The target is a protein containing an RNase H type-1 domain, a fold known for cleaving the RNA in RNA–DNA hybrids. Its binding site spans helices, loops and a stretch of strand, offering aromatic side chains, arginines and accessible backbone.

Target sequence: MIPVDVTVRVDGASRGNPGPSGAGAVVEFGDGRAPKELCAYLGETTNNVAEYRALLLALEEAARHEVSSLTVHSDSELLVRQLRGEYKVKAEHLRPLHAEAWRRLRVFPEVRILHVPREENRRADSLANLAIDQHRKG

Starting 69-residue minibinder: MNLEYIRMIIYFYAIGESSKDEAYAALERVKKLKSISKKDRKIIEELQKALKKTDDRKEVWNLFKELAQ

The predicted pose of the binder on its target:
Amino acid sequence: MIPVDVTVRVDGASRGNPGPSGAGAVVEFGDGRAPKELCAYLGETTNNVAEYRALLLALEEAARHEVSSLTVHSDSELLVRQLRGEYKVKAEHLRPLHAEAWRRLRVFPEVRILHVPREENRRADSLANLAIDQHRKG
Amino acid sequence: MNLEYIRMIIYFYAIGESSKDEAYAALERVKKLKSISKKDRKIIEELQKALKKTDDRKEVWNLFKELAQ
Repeated sequence: MIPVDVTVRVDGASRGNPGPSGAGAVVEFGDGRAPKELCAYLGETTNNVAEYRALLLALEEAARHEVSSLTVHSDSELLVRQLRGEYKVKAEHLRPLHAEAWRRLRVFPEVRILHVPREENRRADSLANLAIDQHRKG
Repeated sequence: MNLEYIRMIIYFYAIGESSKDEAYAALERVKKLKSISKKDRKIIEELQKALKKTDDRKEVWNLFKELAQ
């Protein structure tokens, strides 16, 4: 299997903080494969938890491939800065998610974590909201 | 590029969210990249040496900061 460069775009959505929440992720491949689109309903939680769980959703998919480099795009400054070691994780409920994110990230030989404007993350946002909307139609 | 990821590896070791063996293995994966610069390879080798010599997580973090300037 030939290793591939992967970009993941992640977003969490919450209808209230806390409130019904969803995770959205787009996994893009540098070899021309069609991207994979993922979403999951998260139950009642906070926006920051949703952001982390969207990342974990994307990393689970990325780990199914032989990845030469991984780029993570998120519009959450808190997520990006905490992963880059620029902000301490003071909230106790985020610490396990931060540790789990690292556990999944460290398996890749190259990782970049980039903040993107919200306008550049619209599909991941749409997928997160889709997860909430699909749950509510039940 | 590589230097920022090396920083992340050592940061997570320094705060106790990975073990010495996990930090060493992550550095080894970076070192095997064909695109790695000679400078970054040497930084990794010094960090791996330190991981074998000490259990003091902050000592390794401080060494990274010195090597990266």

All structures and binding effects here were computed, not measured. Each candidate was built from, and compared with, the best design so far, the incumbent. Substitutions are always in the binder, and residues numbered 68 or above are the target's.

The first candidate was E4D+Y5F+R29K. In the binder's first helix, E4 formed a salt bridge with target R84, while Y5 lay against W102 and P109 through V111 and hydrogen-bonded to the L105 and F108 backbone. R29, in the second helix, bonded to the R106 backbone. Predicted affinity decreased. D4 kept the salt bridge, but K29 made little contact and F5, lacking a hydroxyl, lost both hydrogen bonds, a plausible cost.

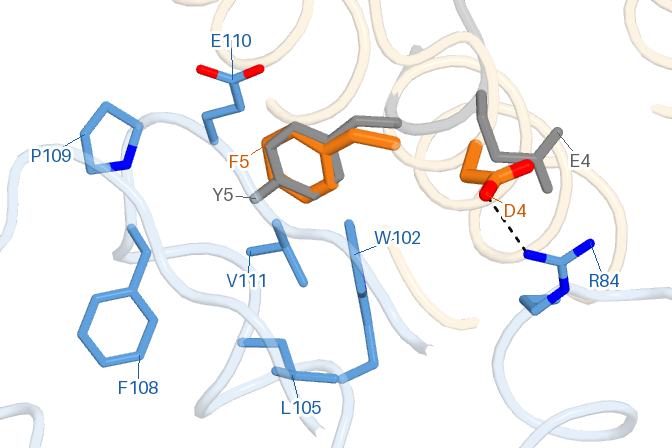
Y5F and E4D near target R84, W102 and P109, with old side chains gray, new ones orange and target residues blue. Throughout, dashed lines are the polar contacts of just the one model drawn; the text counts only contacts that most of the models share.

E22L+A26Q+L33F altered a salt bridge to target R106, a glancing contact with the same arginine, and a loop residue resting on P109. It ranked far worse, and its binding mode could not be reliably modelled. Losing the charge pair may have contributed.

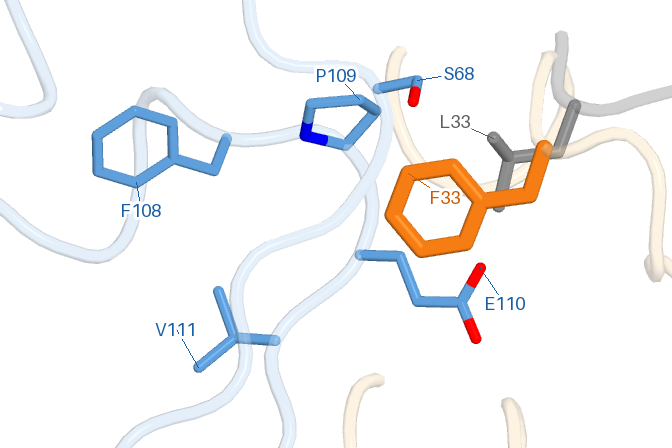
L33F overlaid on the incumbent's pose, near target P109 and E110.

V30N replaced a second-helix valine that only grazed target P109. Computed binding went up, and this became the incumbent. N30 hydrogen-bonded to the P109 backbone, suggesting that its amide made use of a polar group that valine could not.

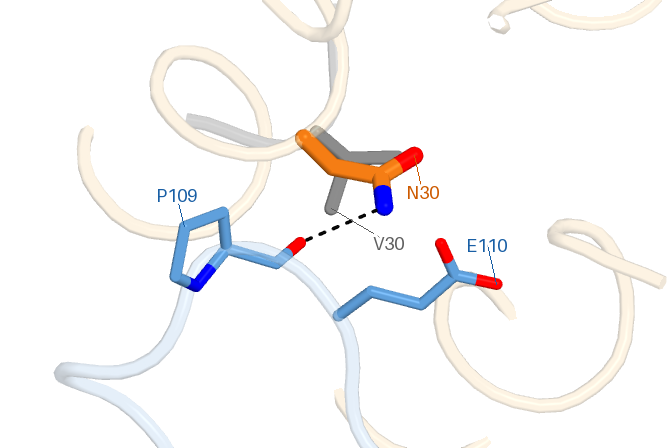
V30N beside target P109 and E110.

E4Q removed the charge that paired with target R84. The ranking was about level, so the incumbent stayed. Q4 lay against R84 and bonded to the I113 backbone, perhaps compensating for the salt bridge.

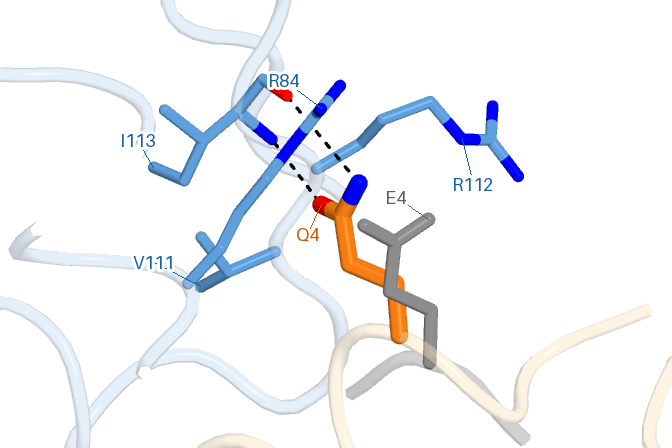
E4Q with target R84 and I113.

E17H changed a loop residue that hydrogen-bonded to target H98 and touched A99. Predicted affinity hardly moved, and the substitution was not kept. H17 retained the A99 contact and traded the H98 bond for a backbone hydrogen bond with R106, apparently an even exchange.

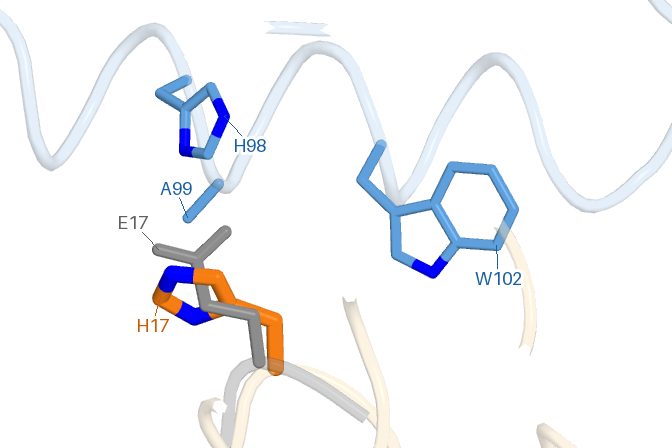
E17H near target H98, A99 and W102.

In F12A+I15F+R29K, the old first-helix F12 nestled against target L83, H98 and W102, I15 skimmed H98, and R29 met R106 and V107. The candidate was far inferior by the score, with no dependable placement on the target. Removing the ring from that largely nonpolar patch is one likely cause.

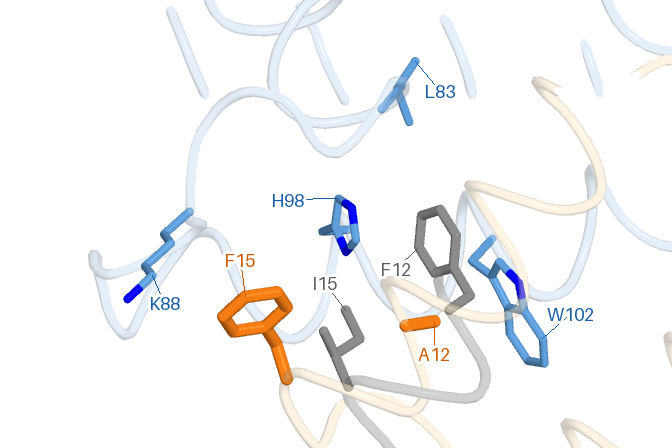
F12A and I15F near target L83, H98 and W102.

R7N+I15A+N30E replaced the residues bonded to the target backbone at R84 and P109, along with the light H98 contact. It came out far behind in the prediction, and its docking was uncertain. Asparagine may lack arginine's reach, and glutamate cannot donate a hydrogen bond as an amide can.

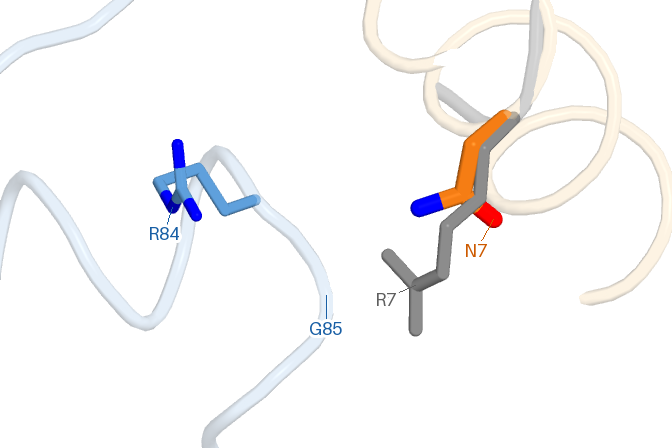
R7N overlaid on the incumbent's pose, by target R84 and G85.

E4D+Y5M+F12I shortened the partner of target R84 and replaced both aromatic residues flanking W102. Predicted affinity decreased sharply, and no trustworthy complex emerged. Methionine and isoleucine are hydrophobic, but may be poor stand-ins for broad, flat rings.

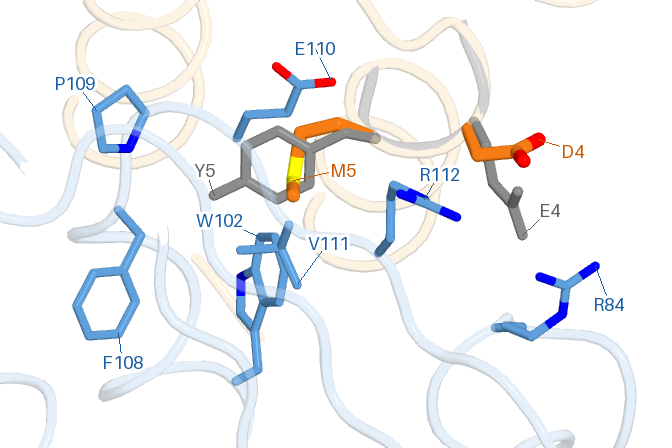
Y5M and E4D overlaid on the incumbent's pose, near target R84, W102 and P109.

S18A removed a loop hydroxyl that hydrogen-bonded to target W102. Computed binding went down steeply. A18 still touched W102, but binder Y5 and M8 lost contact with it, and F12 left L83. The hydrogen bond may have helped seat this version of the interface.

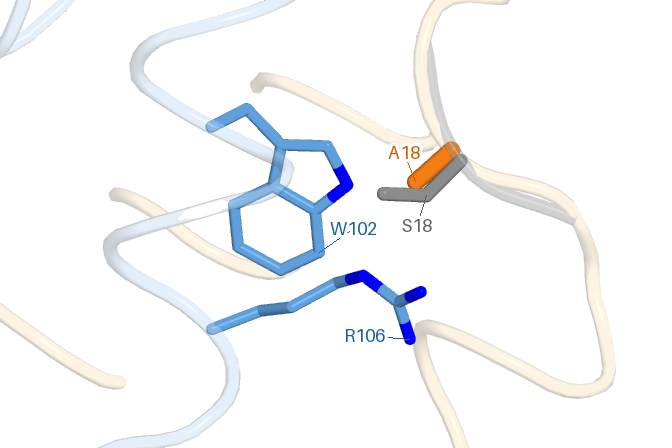
S18A with target W102 and R106.

Y5W+E17H+S18A enlarged the ring bonded to target L105 and F108 and changed the loop residues bonded to H98 and W102. It ranked better and became the incumbent. W5 lay along L105, R106, E110 and V111 and bonded to the P109 backbone. H17 bonded to H98 and touched A99 and W102, A18 rested on W102, and binder E22 gained a hydrogen bond to W102.

Alone, E17H had been neutral and S18A very costly, so the substitutions seem to depend on one another. E22 may have taken over the serine's role, but no single substitution can be credited.

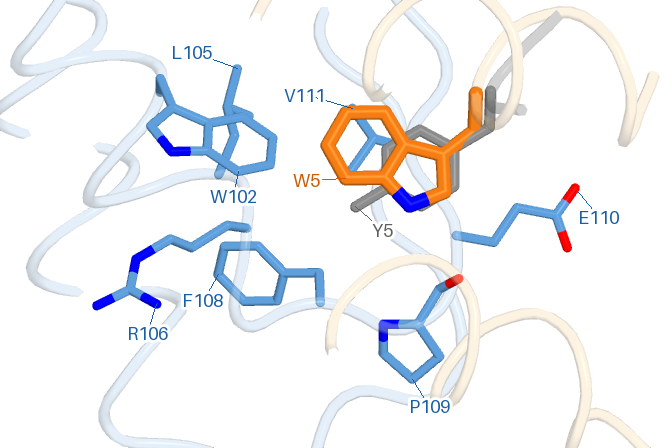
Y5W among target W102, L105, R106, P109 and V111.

H17Y+A18S+N30V changed the histidine contacting target H98, A99 and W102, the alanine on W102, and the asparagine bonded to P109. It fell far behind in the prediction. Y17 kept the histidine's contacts and S18 bonded to W102, while E22 lost its W102 bond and V30 only brushed P109. These modest shifts do not clearly explain so large a drop.

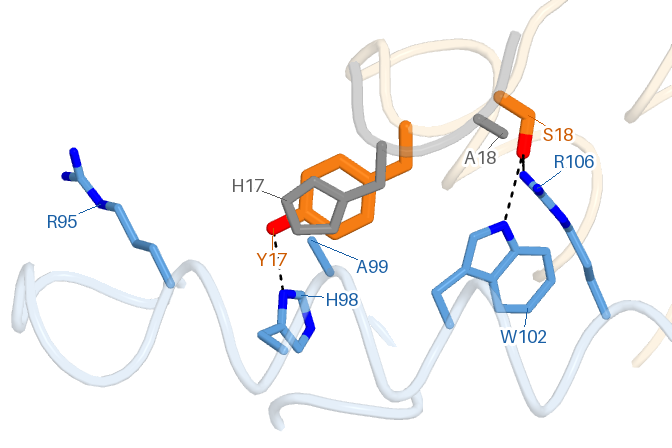
H17Y and A18S near target H98, A99 and W102.

E4Q was tried on the newer incumbent, again removing the salt bridge to target R84. Computed binding was essentially unchanged, and E4 stayed. Q4 touched R112 and bonded to the I113 backbone, further evidence that this charge is dispensable.

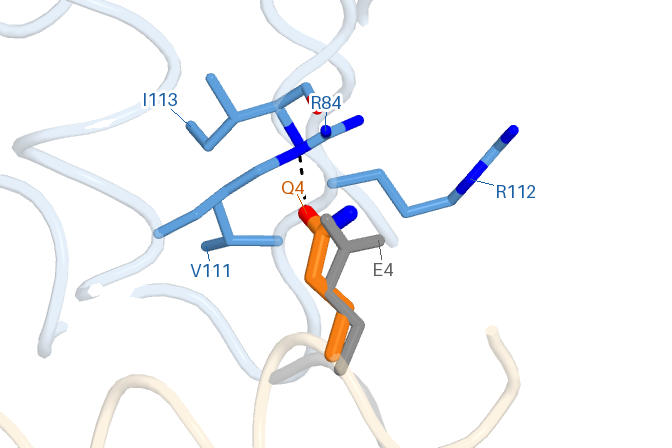
E4Q with target R84, R112 and I113.

F12N+A18P+R29F replaced the ring against target H98 and W102, the alanine on W102, and the arginine bonded to the R106 backbone. It ranked much worse, with no convincing bound arrangement. Lost aromatic packing, a proline-constrained loop or the missing hydrogen bond donor could each be responsible.

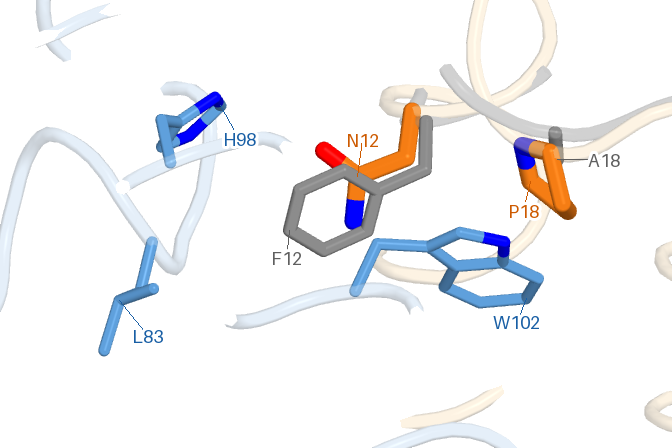
F12N and A18P overlaid on the incumbent's pose, near target H98 and W102.

E4Q+R29K+N30V changed the R84 salt bridge and the residues bonded to the target backbone at R106 and P109. It was on a par by the score and was not adopted. Q4 bonded to the I113 backbone, K29 to that of R106 and V107, and binder R7 to that of G85. These may have offset the loss of N30's bond, which was evidently not essential here.

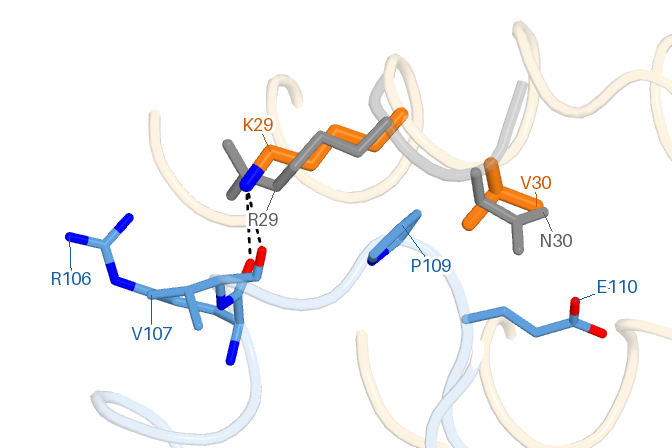
R29K and N30V beside target R106, V107 and P109.

F12Y+I15V+E22L added a hydroxyl to the ring facing target H98 and W102, trimmed a marginal H98 contact, and removed the glutamate linking W102 and R106. Predicted affinity decreased greatly, and the binder's position was unresolved. Leucine can make neither of E22's polar interactions, though the new hydroxyl might also fit poorly.

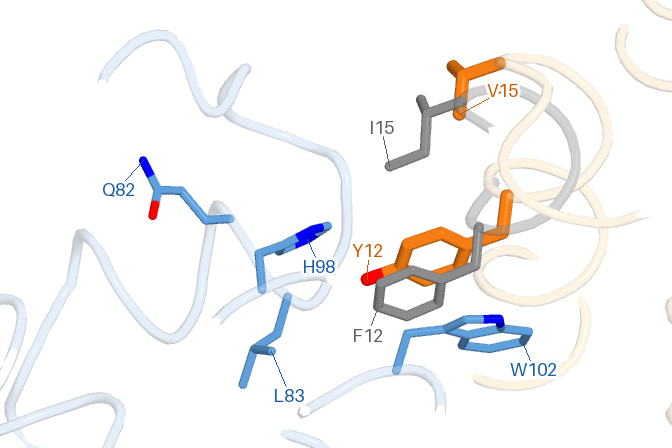
F12Y and I15V near target L83, H98 and W102.

E4R+R7L+R29Y reversed the charge facing target R84 and replaced the arginines bonded to the R84 and R106 backbone. Computed binding went far down, without a credible model of the complex. Repulsion from R84 and lost backbone bonds are plausible causes.

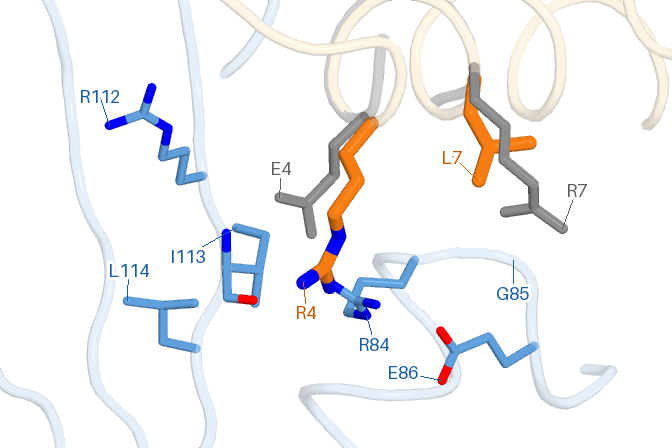
E4R and R7L overlaid on the incumbent's pose, near target R84 and G85.

R29K alone replaced an arginine that bonded to the target's R106 backbone and touched V107 and P109, close to R106's like charge. It ranked about the same, leaving the incumbent in place. K29 kept the bond and the P109 contact, so either long donor appears adequate.

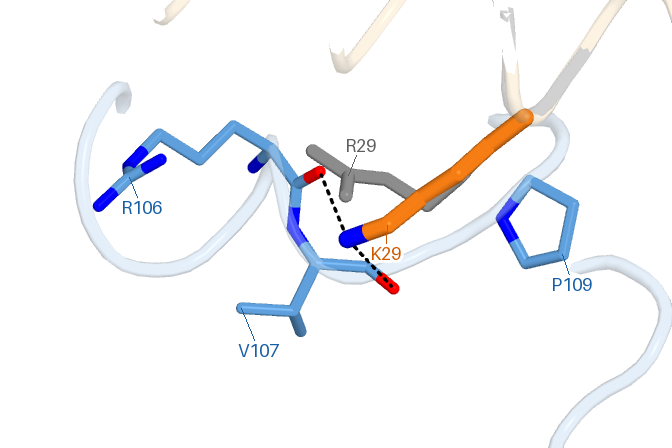
R29K with target R106, V107 and P109.

M1E+A18V+E22Q changed a terminal residue glancing off target E110, the alanine on W102, and the glutamate engaging W102 and R106. It was far inferior by the score. E1 and V18 made only faint contacts, Q22 lost both the salt bridge and the W102 bond, and binder H17 let go of H98. Some packing was gained elsewhere, but apparently too little to make up for the disrupted polar network.

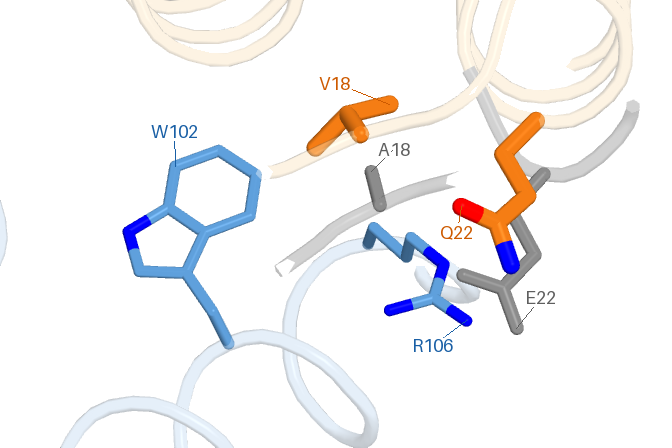
E22Q and A18V beside target W102 and R106.

The best design overall carried Y5W+E17H+S18A+V30N. It ranked better than the start, and its interface was predicted with confidence.

Final sequence: MNLEWIRMIIYFYAIGHASKDEAYAALERNKKLKSISKKDRKIIEELQKALKKTDDRKEVWNLFKELAQ

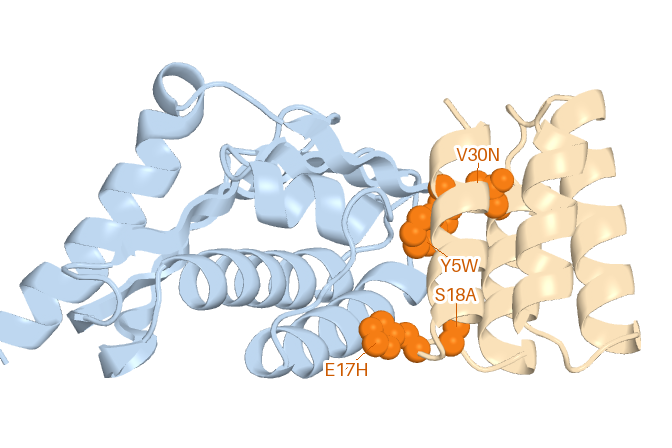
The final complex, with the target pale blue, the binder pale orange and side chains that differ from the start as orange spheres.

The predictions favor a binder that surrounds target W102 and hydrogen-bonds to the nearby backbone. Binder position 5 suits an aromatic residue that can donate a hydrogen bond, with tryptophan best in the company of H17 and A18. Position 12 appears to need phenylalanine against H98 and W102, and position 22 a glutamate reaching R106 and W102. Every candidate altering either fared far worse in the prediction, although always alongside other substitutions.

At the edges, the models favor keeping R7 by the R84 backbone, arginine or lysine at 29, and asparagine at 30, which helped but was not indispensable. Position 4 accepts glutamate or glutamine. They argue against placing positive charge opposite R84, swapping the long hydrogen bond donors for hydrophobic residues, or removing the S18 hydroxyl without giving W102 another polar partner.